# Fitting a nanobody to a bacterial DUF2288 protein

Our target is a bacterial protein containing a DUF2288 domain. The site we are looking at combines helices, strands and loops, with hydrophobic side chains lying among charged ones.

Here is the target: MSEQVEQREILKAKLNHETAKASWKELQPFFARGQTIYVAPELDLIEVALAFSEDQAELIALWRDKTQVDKVSDEQAQAWFAEDKALWTVVLPPWVLVQQESMQ

And here is our starting nanobody: EVQLVESGGGLVQPGGSLTLSCAASGFTFSDNDMAWYRQAPGKKRELVAGIDFDGSTEYADSVKGRFTISRDNAKNSVYLQMNSLRAEDTAVYYCAARVADFETLTTKTYWGQGTLVTVSS

Predicted starting complex, target first:
């Protein structure tokens, strides 16, 4: 229990440090392989990344049901490609999680 | 269908060497982490060596300096070079893959059937 909590906090700090902006055009090879994951702006990208790293299948399914997390759709990809959109990106193989900035 | 097929096990004398191979199919090999585990009679399965998609490796303390894990993405294969073998290395060795499930956006660990390594004089 305490060792797993400590490992989770270490991973969280690493993911925070490694989060970077990337242009959508740079991510096309990952999109083509179905590896890009849309993360809604209202979610904490790092918490979503942790759930993927921990394989929290029920939480991922819940977010997908709410349309907050899913594979990037063809429609979204086309829109981002047209703008060459810059996105917050976390690489967690095989997944690449991407998030737009919140529009508050 | 994900398949992992180990080969290269056998009988070897102490101090000898063996190379294990694992041929993988049914997933995008180059995107996934691979590992070798072993299980000796009456013991729990333990990690021997792991190799990430980017080639970074890790080893159990008991095999450091003697075993080397490697991968060949063009052949969808992972290897374990075992040198300076000891009687305590006797075990069934299993190849493992952590593979993406794109329908659920999760991963699952798959195991081969195992290959027996016996170190005996």
């Amino acid at each position: 229990m305490s060792e797993q909590v400590e490992q989770r906090e270490i991973l969280k700090a690493k993911l925070n440090h490694e989060t970077a902006k990337a242009s959508w055009k740079e991510l096309q090879p990952f999109f083509a392989r179905g590896q890009t994951i849309y993360v809604a702006p209202e979610l904490d990208l790092i918490e979503v990344a942790l759930a993927f790293s921990e394989d929290q299948a029920e939480l991922i399914a819940l977010w997908r049901d709410k349309t907050q997390v899913d594979k990037v759709s063809d429609e979204q990809a086309q829109a981002w490609f047209a703008e060459d959109k810059a996105l917050w990106t976390v690489v967690l193989p095989p997944w690449v999680l991407v998030q737009q900035e919140s529009m508050q | 269908e994900v398949q992992l097929v180990e080969s290269g096990g056998g009988l070897v004398q102490p101090g000898g060497s063996l190379t294990l191979s694992c041929a993988a199919s049914g997933f995008t090999f180059s995107d996934n982490d691979m590992a070798w585990y072993r299980q000796a009679p009456g013991k729990k399965r333990e990690l021997v060596a792991g190799i990430d998609f980017d080639g970074s490796t890790e080893y159990a303390d008991s095999v450091k300096g003697r075993f080397t894990i490697s991968r060949d993405n063009a052949k969808n294969s992972v290897y374990l070079q075992m040198n300076s073998l000891r009687a305590e290395d006797t075990a069934v060795y299993y190849c493992a893959a952590r593979v993406a499930d794109f329908e659920t956006l999760t991963t699952k660990t798959y195991w081969g059937q195992g290959t027996l390594v016996t170190v005996s004089s």

Every structure here is computed, and every outcome comes from comparing how the predicted interfaces rate, so nothing is measured. Residues are numbered sequentially along each chain, without an antibody numbering scheme.

The target's strands supply Ile37, Asp70, Lys71 and Trp95 to the site. Helices add Pro29, Phe30, Arg33, Phe52, Ala57, Ile60 and Arg64, and loops add Gly34, Gln35, Asp55, Pro93 and Pro94. Facing them are the nanobody's binding loops, CDR1, CDR2 and CDR3.

In each round, a script makes changes to the baseline, meaning the best design so far. The changed residues always belong to the nanobody.

## CDR3 around the target's Trp95

We begin with p.Ala100Phe + p.Thr107Tyr. Ala100 rests against the target's Pro94 and Trp95, while Thr107 touches Pro94 and hydrogen-bonds to Asp55. The pair ranks far worse. No reliable complex is predicted, so crowding by the larger rings is only a guess.

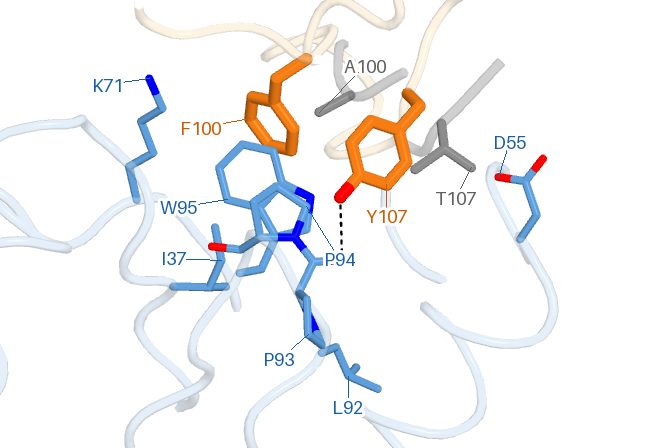
Here are p.Ala100Phe + p.Thr107Tyr near Asp55, Pro94 and Trp95, with old side chains gray, new ones orange and target residues blue. Throughout, dashed lines are the polar contacts of just the one model drawn; some don't hold up in repeat predictions, and the text doesn't count them.

Round 2 is p.Asp101Gly, at a residue that only grazes the target's Trp95. It ranks worse, and the nanobody's placement becomes uncertain. With so little contact to lose, the cause may be that glycine loosens the loop.

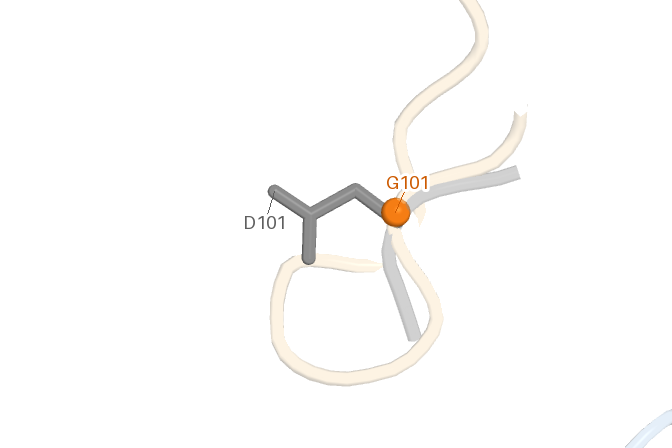
This is p.Asp101Gly, with no target residue near enough to draw.

Round 3 brings p.Phe102Leu + p.Leu105Lys. Phe102 lies against the target's Gly34, Gln35 and Trp95. Leu105 sits in a pocket formed by target Ile37, Phe52, Ile60, Arg64, Asp70, Lys71 and Trp95. This design ranks far worse, with no dependable structure. Burying a charge among hydrophobic groups is probably costly, though we cannot separate the two changes.

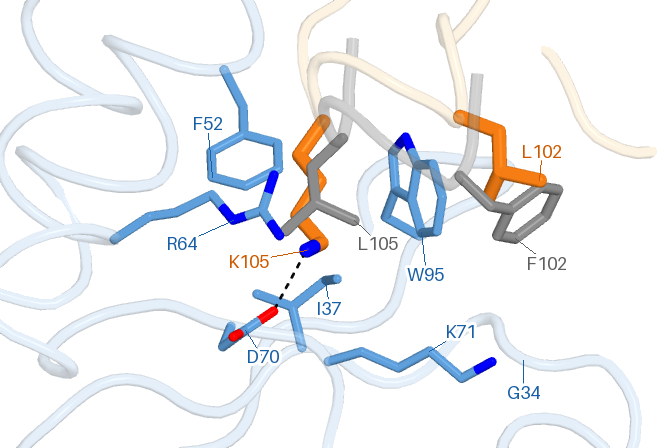
We see p.Phe102Leu + p.Leu105Lys among target Gly34, Ile37, Phe52, Lys71 and Trp95.

In round 4 we have p.Asp101Met + p.Thr104Ser. Asp101 brushes the target's Trp95, and Thr104 only just reaches its Ile60 and Arg64. The result ranks better, and both changes enter the baseline. The new side chains remain peripheral, while the nanobody's Phe53 trades contact with target Pro93 for Arg33. The local contacts do not explain the gain.

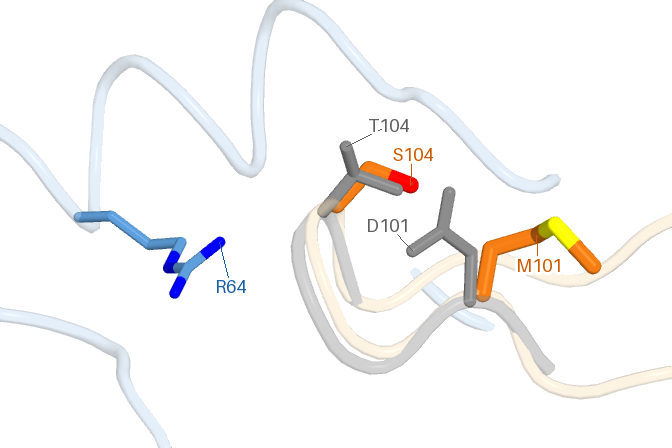
Target Arg64 accompanies p.Asp101Met + p.Thr104Ser.

## The pocket and its surroundings

Round 5 combines p.Phe53Leu + p.Leu105Trp. Phe53, in CDR2, leans on the target's Phe30 and Arg33, and Leu105 occupies the pocket. The combination ranks far worse and cannot be placed with confidence. Tryptophan may be too large for the pocket, and losing the CDR2 ring may also matter.

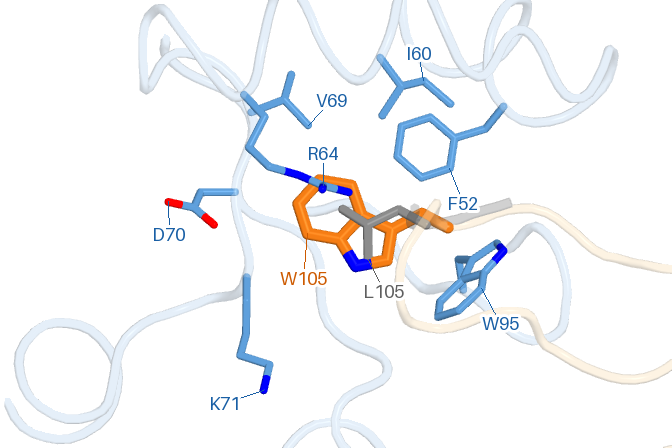
This view shows p.Leu105Trp with target Phe52, Ile60, Arg64 and Trp95.

Round 6, p.Thr106Gly, replaces a residue that touches the target's Asp55 and Ala57. It ranks worse. Glycine makes only faint contact with Asp55 and Trp95. The nanobody's Leu105 gains a backbone hydrogen bond to target Trp95, but its Arg98 and Thr107 lose hydrogen bonds to the target's Pro93 backbone and Asp55, respectively. Threonine plausibly steadies this stretch of loop.

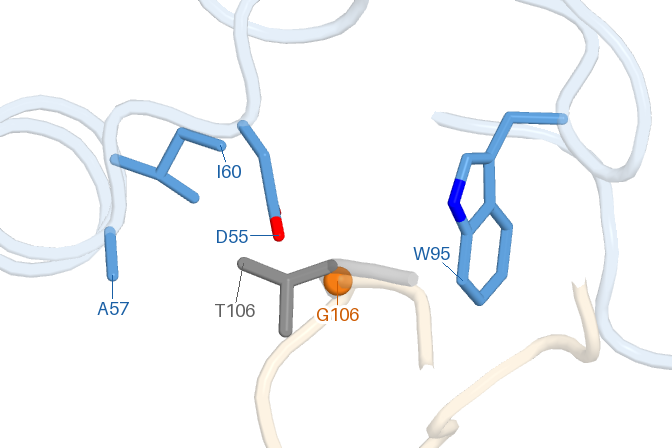
Around p.Thr106Gly lie target Asp55, Ala57, Ile60 and Trp95.

For round 7, take p.Phe102His + p.Thr107Ser. Phe102 currently contacts the target's Gln35 and Trp95, and Thr107 hydrogen-bonds to its Asp55 and touches Pro94. This pair ranks better and becomes the baseline.

His102 keeps a ring against target Trp95, and both touches and hydrogen-bonds to Lys71. Ser107 preserves threonine's contacts. Elsewhere, the nanobody's Arg98 exchanges its bond to target Pro93 for a salt bridge with Asp55, and its Thr106 gains a backbone hydrogen bond to target Trp95. A ring that can accept a hydrogen bond seems well suited to lying beside lysine, but the credit belongs to the pair.

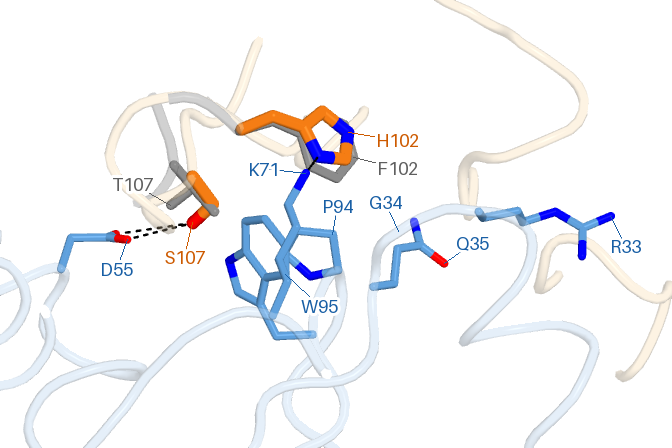
Here p.Phe102His + p.Thr107Ser appear with target Asp55, Lys71, Pro94 and Trp95.

Round 8 tries p.Ala100Val + p.His102Asp, where alanine meets the target's Pro94 and Trp95, and histidine its Lys71 and Trp95. The design ranks far worse. Lacking a trustworthy complex, we can only suspect valine's branching, the missing ring, or both.

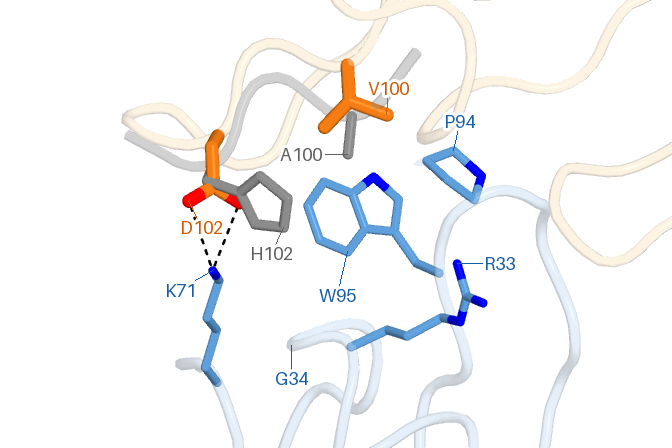
Target Lys71, Pro94 and Trp95 frame p.Ala100Val + p.His102Asp.

## The charged contacts at Asp55 and Arg33

Round 9 is p.Arg98Tyr. This CDR3 arginine forms a salt bridge with the target's Asp55, hydrogen-bonds to its Ser53 backbone and rests on Pro94. Tyrosine ranks worse. It merely skims Pro94, so the lost polar contacts are the likely cost.

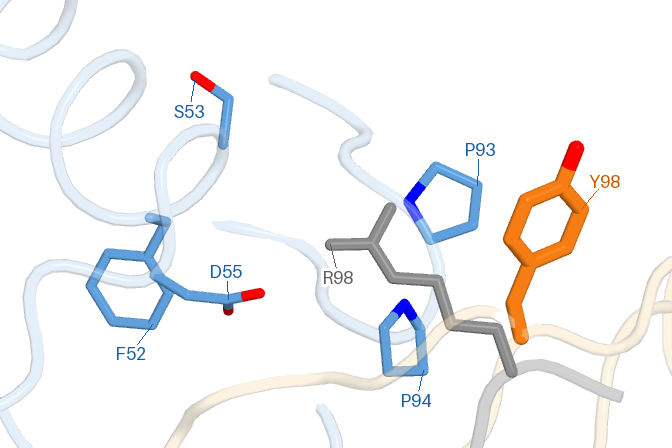
We see p.Arg98Tyr beside target Ser53, Asp55 and Pro94.

Round 10 pairs p.Asp31Lys + p.Arg98Met. Asp31, in CDR1, has a salt bridge to target Arg33, and Arg98 has the contacts we just saw. Together the changes rank far worse. Lys31 hardly reaches the target's Arg33 and Gln35, while Met98 settles against its Pro93 and Pro94. That packing apparently cannot replace the lost charge pairing.

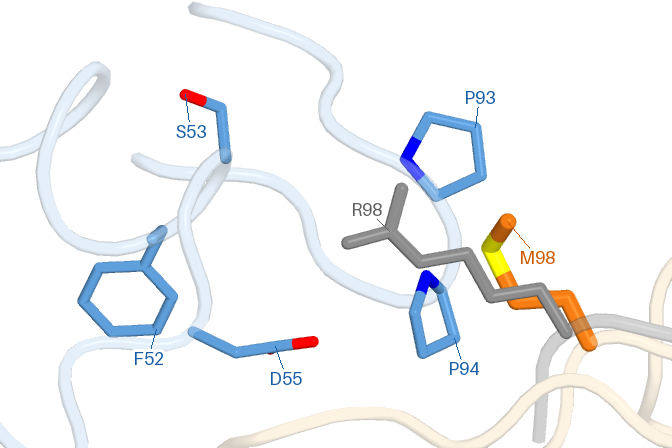
This close-up shows p.Arg98Met with target Asp55, Pro93 and Pro94.

## The pocket and the Pro94–Trp95 surface

Round 11 brings p.Ser104Tyr + p.Leu105Glu. Ser104 lightly touches target Ile60 and Arg64, beside the pocket that holds Leu105. The outcome ranks far worse. The nanobody docks differently, with Tyr104 taking over much of the pocket and hydrogen-bonding to target Asp70. Glu105 is left with a backbone hydrogen bond to target Trp95, which suggests that the pocket disfavors its charge.

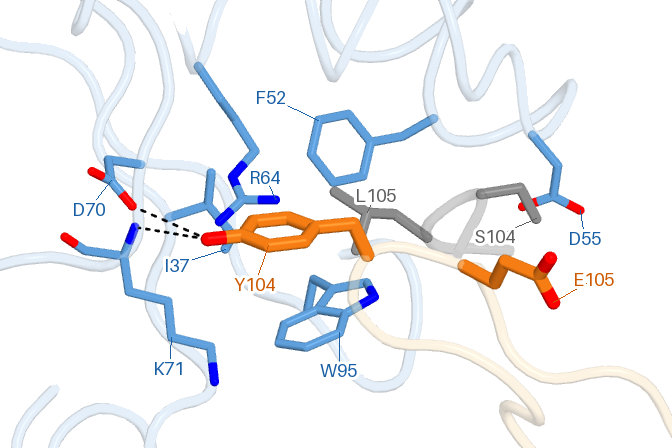
With the old binder laid onto the new pose, p.Ser104Tyr + p.Leu105Glu appear among target Ile37, Phe52, Asp70 and Trp95.

In round 12 we try p.His102Tyr + p.Leu105Phe, replacing the histidine at target Lys71 and Trp95 along with the pocket leucine. This ranks worse. Phe105 keeps the pocket contacts and adds a backbone hydrogen bond to target Trp95. Tyr102 gives up Lys71 for hydrogen bonds to the target's Gln35 and Arg33 backbone, and the nanobody's Ser107 loses a hydrogen bond to Asp55. Perhaps the larger rings fit only at their neighbors' expense.

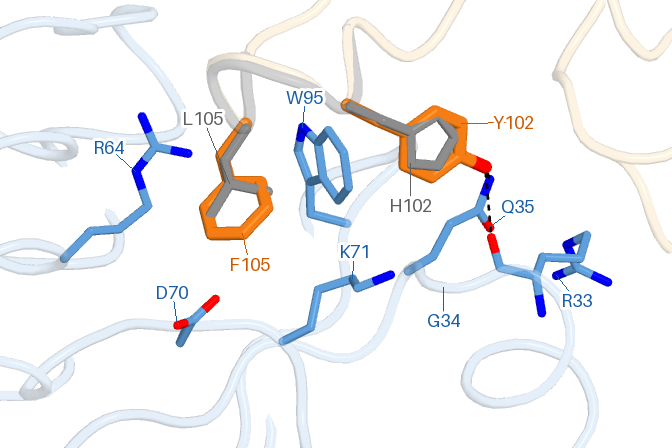
Here are p.His102Tyr + p.Leu105Phe with target Arg33, Gln35, Lys71 and Trp95.

Round 13 makes one change, p.Ala100Ile, against the target's Pro94 and Trp95. It ranks far worse. Isoleucine keeps those contacts and also reaches target Gln35. However, the nanobody's Arg98 loses its salt bridge, and target Trp95 loses both its packing with binder His102 and its hydrogen bond with binder Thr106. The extra bulk seems to unseat the loop.

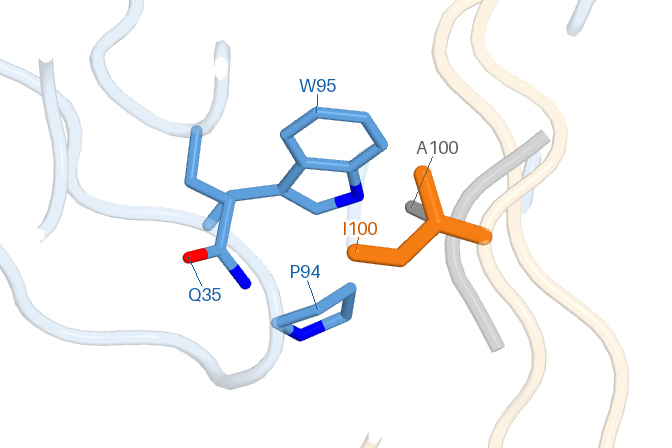
Target Gln35, Pro94 and Trp95 surround p.Ala100Ile.

Round 14 is p.Ser104Thr + p.Leu105Asp, again at the rim serine and the pocket leucine. The pair ranks far worse. Thr104 stays peripheral, while Asp105 forms salt bridges with the target's Arg64 and Lys71 but sits near its negative Asp70. The nanobody shifts, and its His102 loses the hydrogen bond to Lys71. Here salt bridges appear to be a poor trade for hydrophobic filling.

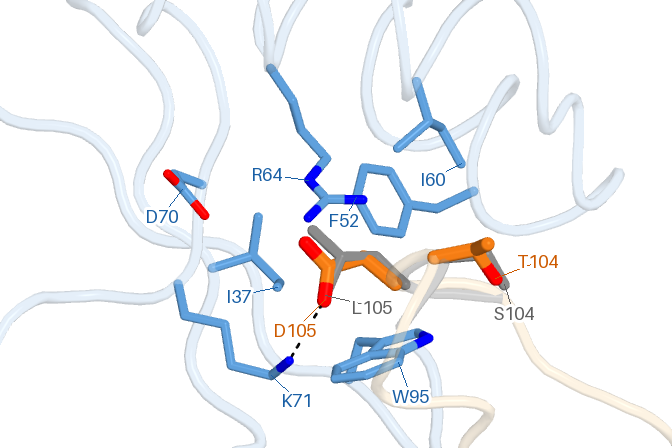
We see p.Ser104Thr + p.Leu105Asp with target Phe52, Arg64, Asp70 and Lys71.

Round 15 takes p.Ala100Phe alone, at the contact with target Pro94 and Trp95. It ranks far worse, with no credible placement. So this change is damaging even without its partner from round 1, probably because the ring lacks room.

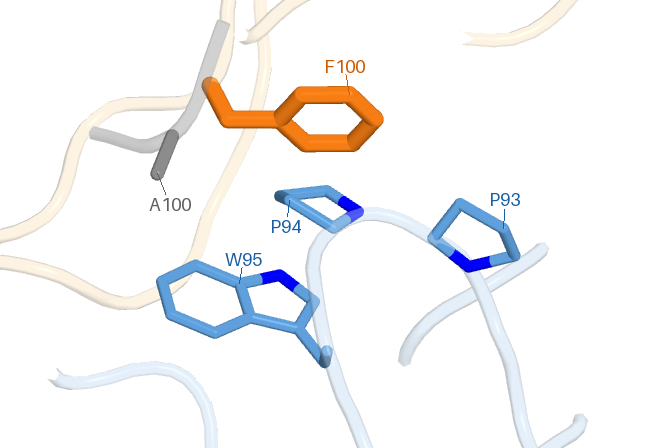
This is p.Ala100Phe next to target Pro93, Pro94 and Trp95.

Round 16 joins p.Ala100Leu + p.Ser104Thr, changing that same alanine and the serine that skims target Ile60 and Arg64. The design ranks far worse, and its arrangement is uncertain. Leucine is the likelier cause, given how isoleucine and phenylalanine fare there alone.

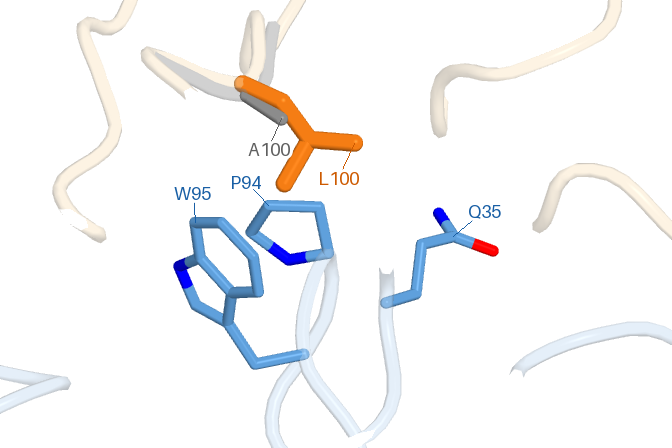
Here p.Ala100Leu + p.Ser104Thr appear with target Gln35, Pro94 and Trp95.

## The Arg33 helix and the Asp55 loop

Round 17 is p.Phe53Trp, at the CDR2 ring now lying against target Pro29, Phe30 and Arg33. Tryptophan ranks better and joins the baseline. Its partners are unchanged, so the broader ring may simply cover them more fully, and aromatic faces generally suit both proline and arginine.

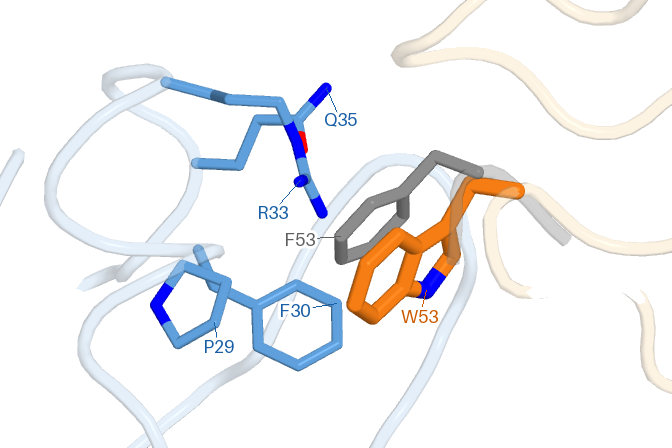
Target Pro29, Phe30 and Arg33 are drawn around p.Phe53Trp.

Round 18 is p.Ser107Asn. Serine hydrogen-bonds to target Asp55 through both backbone and side chain, and touches Pro94. Asparagine ranks far worse. Only the backbone bond survives. The nanobody's Arg98 also leaves target Pro94, and its Trp53 exchanges target Pro29 for Pro93. The longer amide probably cannot reproduce the geometry of a short hydroxyl.

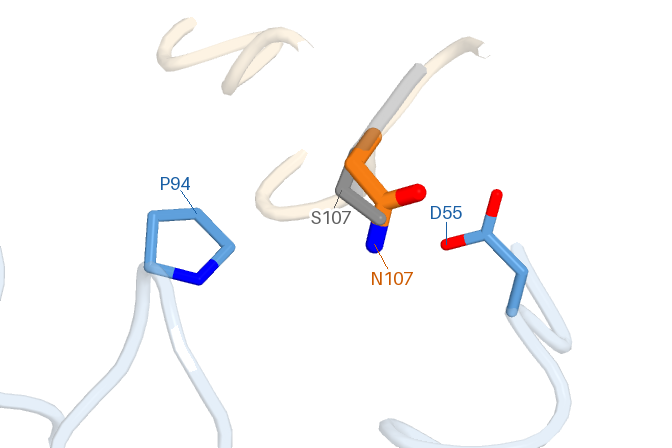
We see p.Ser107Asn beside target Asp55 and Pro94.

## The interface as a whole

The best design is the baseline from round 17, carrying p.Phe53Trp + p.Asp101Met + p.Phe102His + p.Thr104Ser + p.Thr107Ser. It ranks far better than the start, and its interface is predicted with moderate confidence.

Its sequence is: EVQLVESGGGLVQPGGSLTLSCAASGFTFSDNDMAWYRQAPGKKRELVAGIDWDGSTEYADSVKGRFTISRDNAKNSVYLQMNSLRAEDTAVYYCAARVAMHESLTSKTYWGQGTLVTVSS

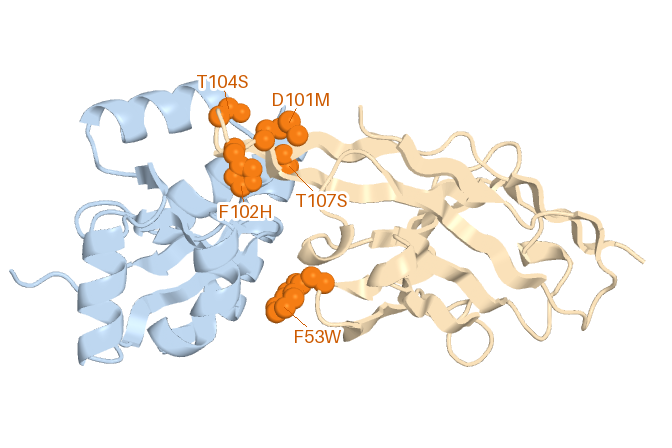
The whole complex shows the target in pale blue and the nanobody in pale orange, with side chains that differ from the start as orange spheres.

So what does this target want from a binder? The predictions favor leucine at nanobody position 105, filling the pocket by target Ile37, Phe52 and Trp95, and a tiny alanine at 100 against Pro94 and Trp95. They favor threonine at 106 and a short hydroxyl side chain at 107 beside target Asp55, and a broad aromatic at 53 on the Arg33 helix. Histidine at 102 appears to suit target Lys71 and Trp95, although it is never tested alone. Arginine is preferred at 98, even though the final model shows only its packing against target Pro94.

The predictions disfavor extra bulk at 100, glycine at 101 or 106, and asparagine at 107. Every design with a charged or aromatic residue at 105 also ranks worse, though each carries a second change. Across this site, the models favor side chains that fit without costing their neighbors a contact.